# Mutating a nanobody against a VapC toxin

The target is a bacterial VapC family toxin from a type II toxin-antitoxin system.

Target sequence: MIILDTHTLIWFIMNDVKLSNNAKKLVVSSEAVFVSVATLWEIAIKMSIGKLSLDGDFDDLFPAQLLANELKVLPIHVDHLSQVSQLPLHHRDPFDRLIIAQGMVENMPIISRDAAFDAYPVKRIW

Starting nanobody, numbered sequentially: QVQLQQSGGGLVQAGGSLRLSCAASGRLFGILSTGWFRQAPGKEREFVGGIDVTSGTATYADSVRGRFTISRDDAKATVYLQMNSLKPEDTAVYYCATVLQGTPLSLQEEYLIWGQGTQVTVSS

All structures and outcomes here are computed, and none has been confirmed by experiment.

## Design 1: L28F, L100I, I113N

What is the verdict on L28F, L100I and I113N: tighter, looser or the same binding?

Prediction: Much looser.

In the starting nanobody, our reference for comparison, all three residues rest against target Val28. Binder Leu28, in the CDR1 loop, also meets target Asn69 and Glu70, while Leu100 and Ile113, in CDR3, meet target Phe12 and Lys25, respectively. The variant cannot be placed reliably on the target, perhaps because the nonpolar cover over Val28 is disrupted. The reference stays.

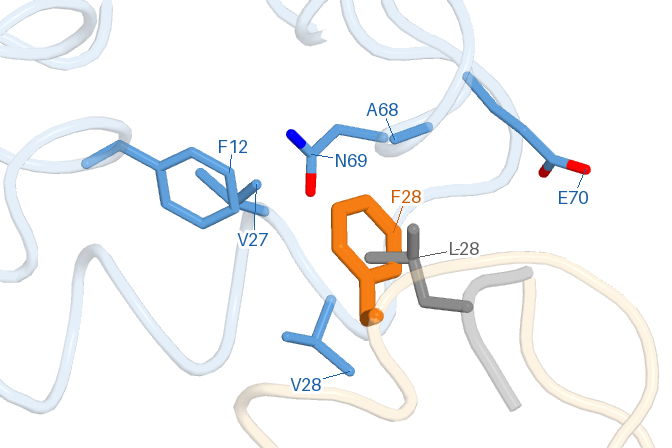
L28F, with the old side chain in gray, the new one in orange and target residues, including Val28, Asn69 and Glu70, in blue. In every panel, a dashed line is a polar contact in that particular model; the description keeps to bonds found in a majority of the models.

## Design 2: R27H, L28G, L100F

Say we engineer R27H, L28G and L100F into the binder. Gain, loss or no real change in binding?

Prediction: A large loss.

In the reference, Arg27 of CDR1 hydrogen-bonds to the target backbone at Val27, Ser30 and Asn69. Histidine lacks that reach, glycine removes the neighboring leucine's side chain, and phenylalanine adds bulk in CDR3. No dependable complex emerges to show which change matters most, and none is kept.

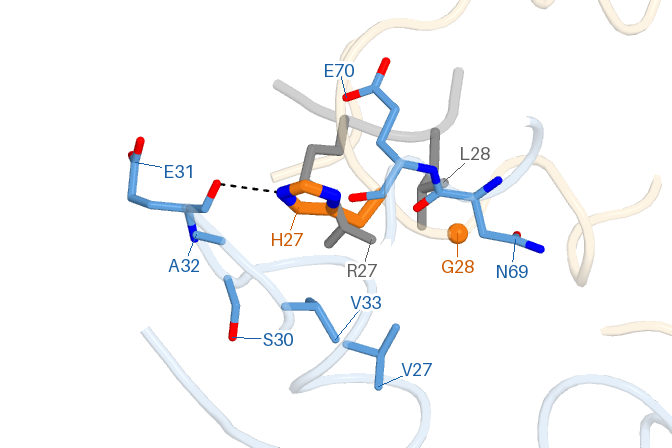
R27H and L28G, shown with target Val27, Ser30, Glu31, Asn69 and Glu70.

## Design 3: R27L, L100F, E110A

Would the R27L, L100F, E110A variant be a stronger or a weaker candidate for binding?

Prediction: Far weaker, it seems.

A leucine side chain cannot donate the hydrogen bonds that binder Arg27 does. Glu110 in CDR3 only grazes target Lys24, so it looks a less likely cause, but L100F could contribute. The variant's binding position is uncertain, and the reference stands.

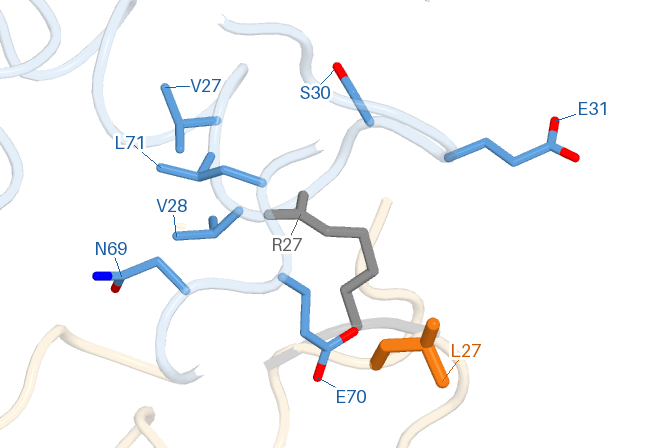
R27L overlaid on the reference pose, with target Val27, Ser30, Asn69 and Glu70.

## Design 4: R27T, L112D, I113E

If the R27T, L112D, I113E variant were made, would it lose grip on the target?

Prediction: Yes, its grip would loosen sharply.

Binder Leu112 and Ile113 lie against target Lys24 and Lys25, respectively, and both touch Val28. Acids might seem good partners for lysines, but lysine also has a hydrocarbon stem, and burying charge beside valine is costly. That cost, along with losing binder Arg27, may be why no convincing complex forms. The mutations are dropped.

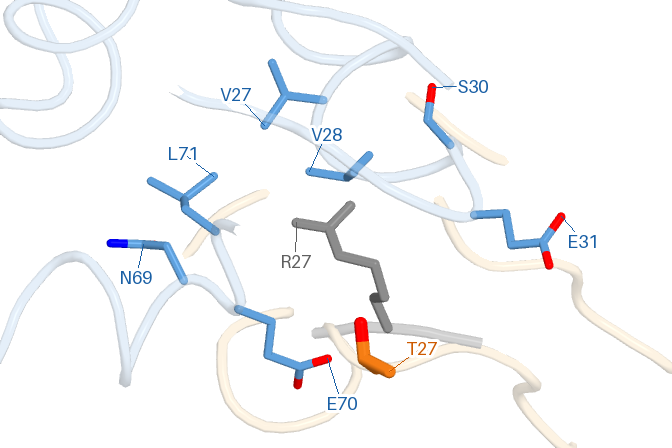
R27T overlaid on the reference pose, with target Val27, Ser30, Asn69 and Glu70.

## Design 5: L100W, G102H, I113F

Do L100W, G102H and I113F make this nanobody a weaker binder?

Prediction: No, a stronger one.

All three sit in CDR3. Trp100 keeps leucine's contacts with target Phe12 and Val28, and its larger ring system also reaches Lys24. Where glycine had no consistent contact, His102 touches and hydrogen-bonds to target Asn15. Phe113 retains the packing against target Lys25 and Val28.

Elsewhere, binder Arg27 gains a hydrogen bond to the target's Glu70 backbone, Leu112 trades target Val28 for Asn21, and Val2 loses its backbone bond to target Ser29. Broader packing and a new polar contact plausibly explain the gain, though no single mutation can take the credit. This design becomes the reference.

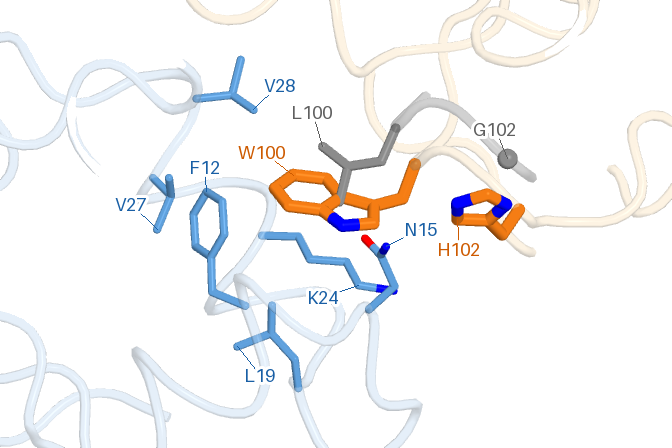
L100W and G102H, shown with target Phe12, Asn15, Lys24 and Val28.

## Design 6: I31R

Give a verdict on I31R: tighter, looser or the same binding?

Prediction: Much tighter.

Ile31 in CDR1 simply leans on target Phe12. Arginine instead hydrogen-bonds to that residue's backbone and to target Asn69, suggesting that this spot suits a long side chain tipped with hydrogen-bond donors.

The surroundings adjust too. Binder Gln3 now meets target Ser29, and binder Arg27 gains packing and a backbone hydrogen bond with target Val28. Binder Trp100 leaves Val28, and His102 loses its packing against target Asn15 but keeps the hydrogen bond. As the only mutation, I31R earns the credit and joins the reference.

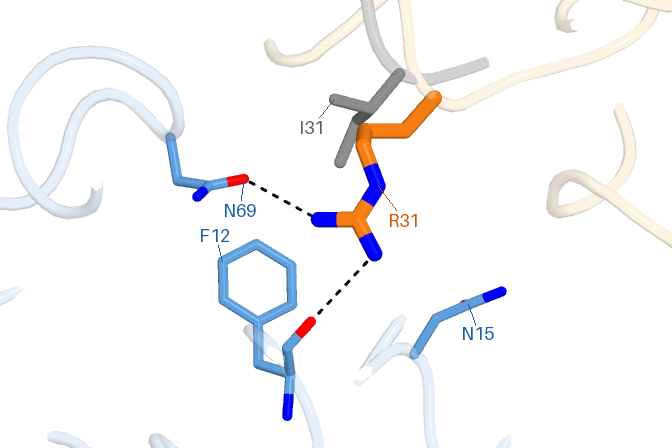
I31R, shown with target Phe12, Asn15 and Asn69.

## Design 7: G26P, L112F, F113K

Suppose we introduce G26P, L112F and F113K. Gain, loss or no real change?

Prediction: A large loss.

In the new reference, binder Leu112 contacts target Asn21 and Lys25, while Phe113 covers target Lys25, Val28 and Ser29. Lysine at 113 could be repelled by Lys25, phenylalanine at 112 could crowd the target helix, and proline could strain CDR1. These remain guesses without a trustworthy bound structure, and the reference is unchanged.

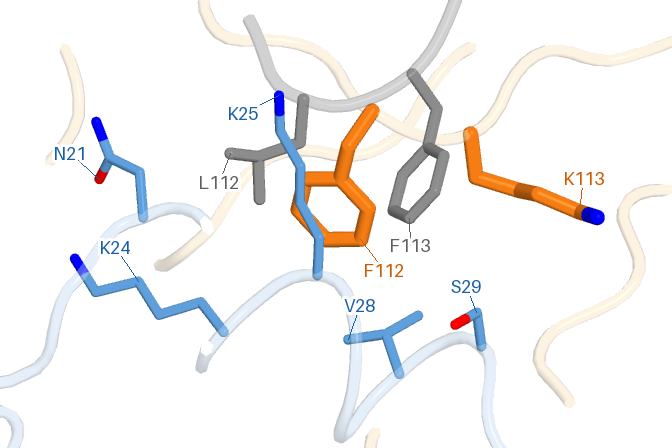
L112F and F113K, shown with target Asn21, Lys25, Val28 and Ser29.

## Design 8: G26Q, H102K, F113N

Would G26Q, H102K and F113N give a stronger or a weaker candidate?

Prediction: A far weaker one, it seems.

Binder Gln26 settles against target Val28, which glycine only brushed. However, Lys102 loses histidine's hydrogen bond to target Asn15, and the small, polar Asn113 keeps just a glancing contact with Val28 where phenylalanine spanned part of the helix. These CDR3 losses offer an explanation, although G26Q may also hurt. None is carried forward.

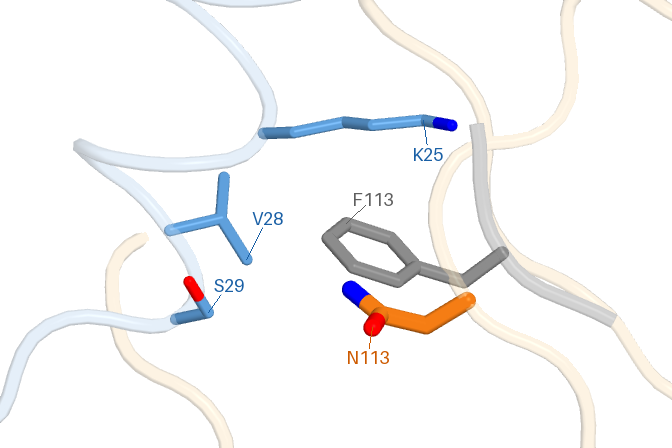
F113N, shown with target Lys25, Val28 and Ser29.

## Design 9: R31S, L112F, F113I

Would a variant with R31S, L112F and F113I lose its grip?

Prediction: Yes, it would loosen greatly.

Serine is probably too short to bridge target Phe12 and Asn69 as binder Arg31 does. The other mutations reshape the CDR3 pair facing target Lys25, although isoleucine at 113 did fit there in the starting design. The variant finds no clear placement, so we keep the reference.

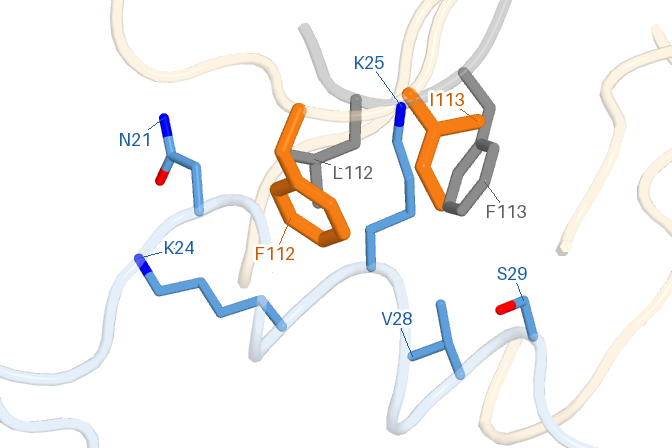
L112F and F113I, shown with target Asn21, Lys25, Val28 and Ser29.

## Design 10: G26Q, L28A, W100P

Do G26Q, L28A and W100P weaken the binder?

Prediction: Yes, by a wide margin.

Binder Leu28 nestles among target Phe12, Val27, Asn69 and Glu70. Binder Trp100 lies against target Phe12 and Lys24 and, in this reference, hydrogen-bonds to Asn15. Alanine and proline offer much less surface, so lost packing around Phe12 is a plausible cause, though the variant's structure is too uncertain to show it. The reference holds.

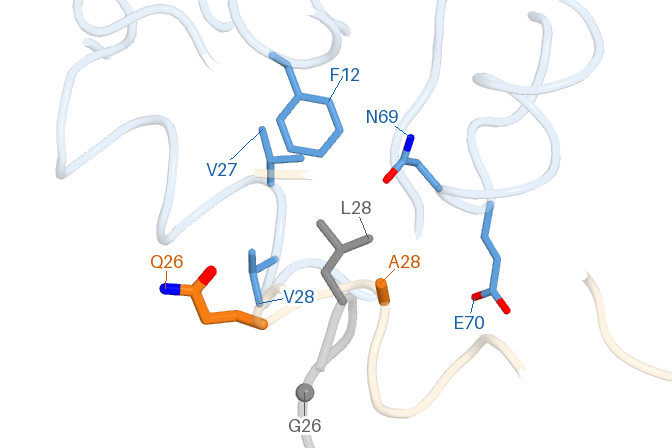
L28A and G26Q, shown with target Phe12, Val27, Val28, Asn69 and Glu70.

## Design 11: R31Q, W100N, E110N

What is the verdict on R31Q, W100N and E110N: tighter, looser or the same?

Prediction: Much looser.

Amides can still hydrogen-bond, but glutamine lacks the reach of binder Arg31, and asparagine lacks the broad face that Trp100 presents to target Phe12 and Lys24. Binder Glu110 only skims target Asn21. With no reliable complex to inspect, we can only suspect that polarity alone is insufficient. The design is set aside.

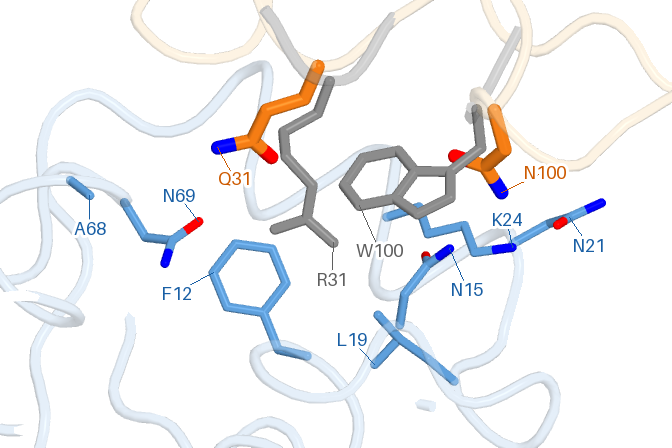
W100N and R31Q overlaid on the reference pose, with target Phe12, Asn15, Lys24 and Asn69.

## Design 12: R27K, W100Y, L112V

Say we build in R27K, W100Y and L112V. Gain, loss or no real change?

Prediction: A large loss.

Each swap is conservative, yet together they leave no credible binding pose. In the reference, Arg27 hydrogen-bonds to the target backbone at Val27, Asn69 and Glu70 and forms a salt bridge with Glu70. Lysine keeps the charge but lacks arginine's flat array of donors. Smaller side chains at binder positions 100 and 112 may also fit less snugly. The reference stays.

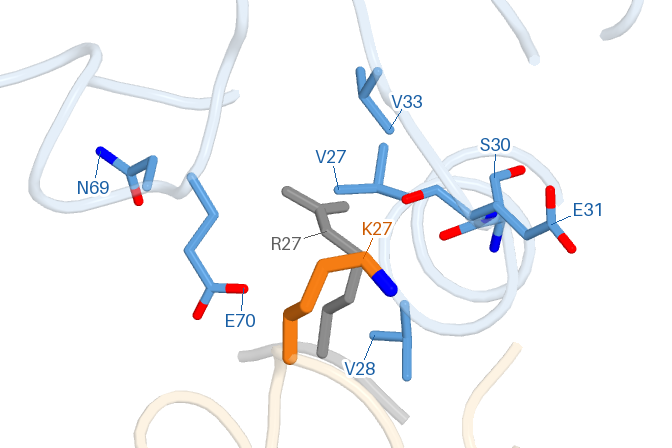
R27K overlaid on the reference pose, with target Val27, Val28, Asn69 and Glu70.

## Design 13: R27M, R31Y, F113N

Is the R27M, R31Y, F113N variant a stronger or a weaker candidate?

Prediction: Far weaker, it seems.

Both CDR1 arginines, which bond to the target around Asn69, are replaced, along with the ring covering target Lys25 and Val28. Methionine's side chain donates no hydrogen bonds, and tyrosine offers only a hydroxyl on a rigid ring. Where this variant would sit is unclear, as is each mutation's share of the loss. None is kept.

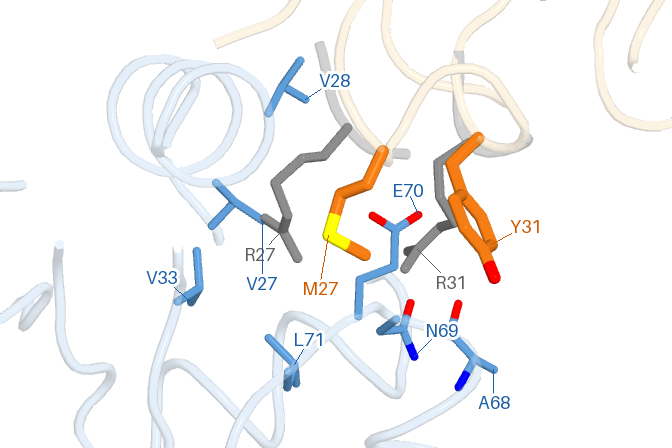
R27M and R31Y overlaid on the reference pose, with target Val27, Val28, Asn69 and Glu70.

## Design 14: G26F

If the G26F variant were made, would it lose grip on the target?

Prediction: Yes, its grip would loosen sharply.

Phenylalanine makes real contact with target Val28, which glycine hardly reaches, and binder Leu28 and Trp100 gain contacts there too. Meanwhile, binder Arg27 gains a bond to target Ser30 but loses its packing against Val28 and Glu70, and binder Gln3 leaves target Ser29. This mixed exchange does not readily explain so large a drop. CDR1 may need glycine's flexibility, and the reference retains Gly26.

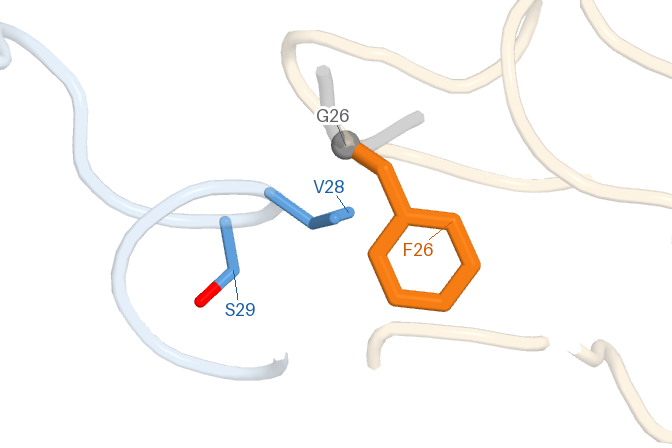
G26F, shown with target Val28 and Ser29.

## Design 15: L112D

Does L112D make this a weaker binder?

Prediction: Yes, far weaker.

This mutation from design 4 now appears alone, and it is enough to leave the bound position in doubt. Binder Leu112 rests on target Asn21 and Lys25. Any attraction between aspartate and the lysine apparently fails to repay the lost packing and the cost of stripping water from a charge. Leucine stays.

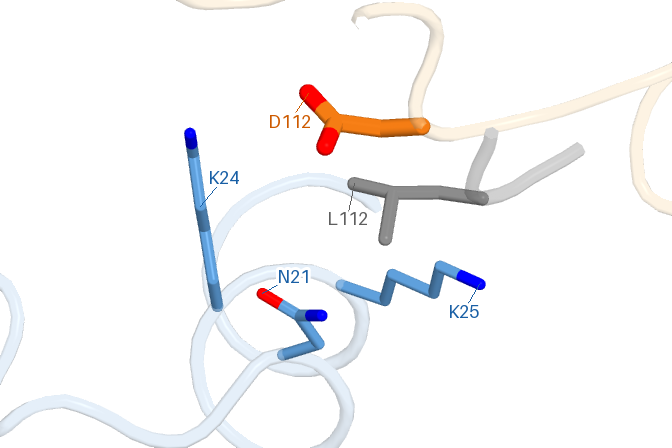
L112D, shown with target Asn21, Lys24 and Lys25.

## Design 16: L32I

Give a verdict on L32I: tighter, looser or the same binding?

Prediction: About the same.

Leu32 in CDR1 sits against target Val28, whereas isoleucine scarcely reaches it. The contact seems to matter little, perhaps because other binder residues also cover Val28. The reference is unchanged.

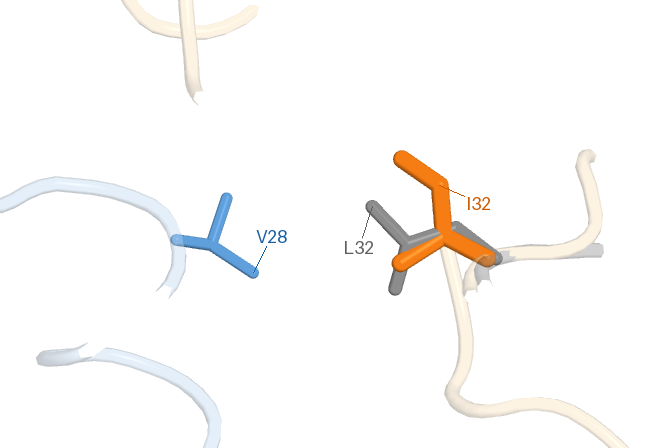
L32I, shown with target Val28.

## What this target wants from a binder

The best overall is design 6, carrying I31R, L100W, G102H and I113F. It is predicted to bind far better than the start, with moderate confidence in its modelled interface.

Final sequence: QVQLQQSGGGLVQAGGSLRLSCAASGRLFGRLSTGWFRQAPGKEREFVGGIDVTSGTATYADSVRGRFTISRDDAKATVYLQMNSLKPEDTAVYYCATVWQHTPLSLQEEYLFWGQGTQVTVSS

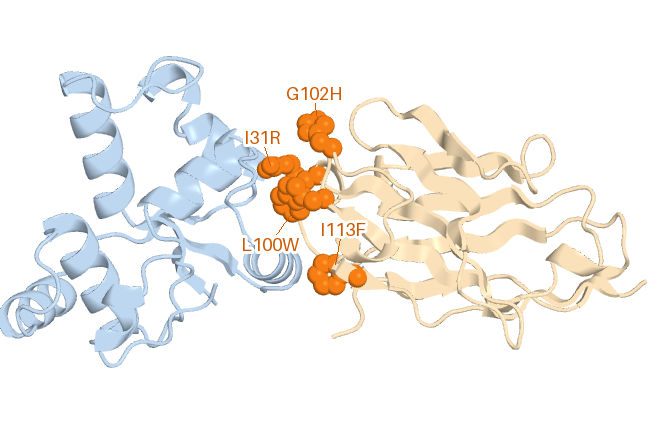
The final complex, with the target in pale blue, the binder in pale orange and the side chains that differ from the start as orange spheres.

In CDR1, the predictions favor arginines at 27 and 31, whose long side chains offer hydrogen bonds to the target around Phe12, Val27, Asn69 and Glu70. Between them, binder Leu28 supplies nonpolar packing, while position 32 tolerates leucine or isoleucine.

In CDR3, they favor tryptophan at 100 against target Phe12 and Lys24, histidine at 102 as a partner for target Asn15, and nonpolar Leu112 and Phe113 along the target helix from Asn21 to Ser29. The evidence for binder positions 27, 28, 100, 102 and 113 comes only from combined mutations, so those preferences are less certain.

The predictions argue most directly against phenylalanine in place of binder Gly26 and aspartate in place of Leu112. More tentatively, they disfavor replacing either arginine, shrinking the side chains around target Phe12, or putting a charged or polar residue at binder position 113.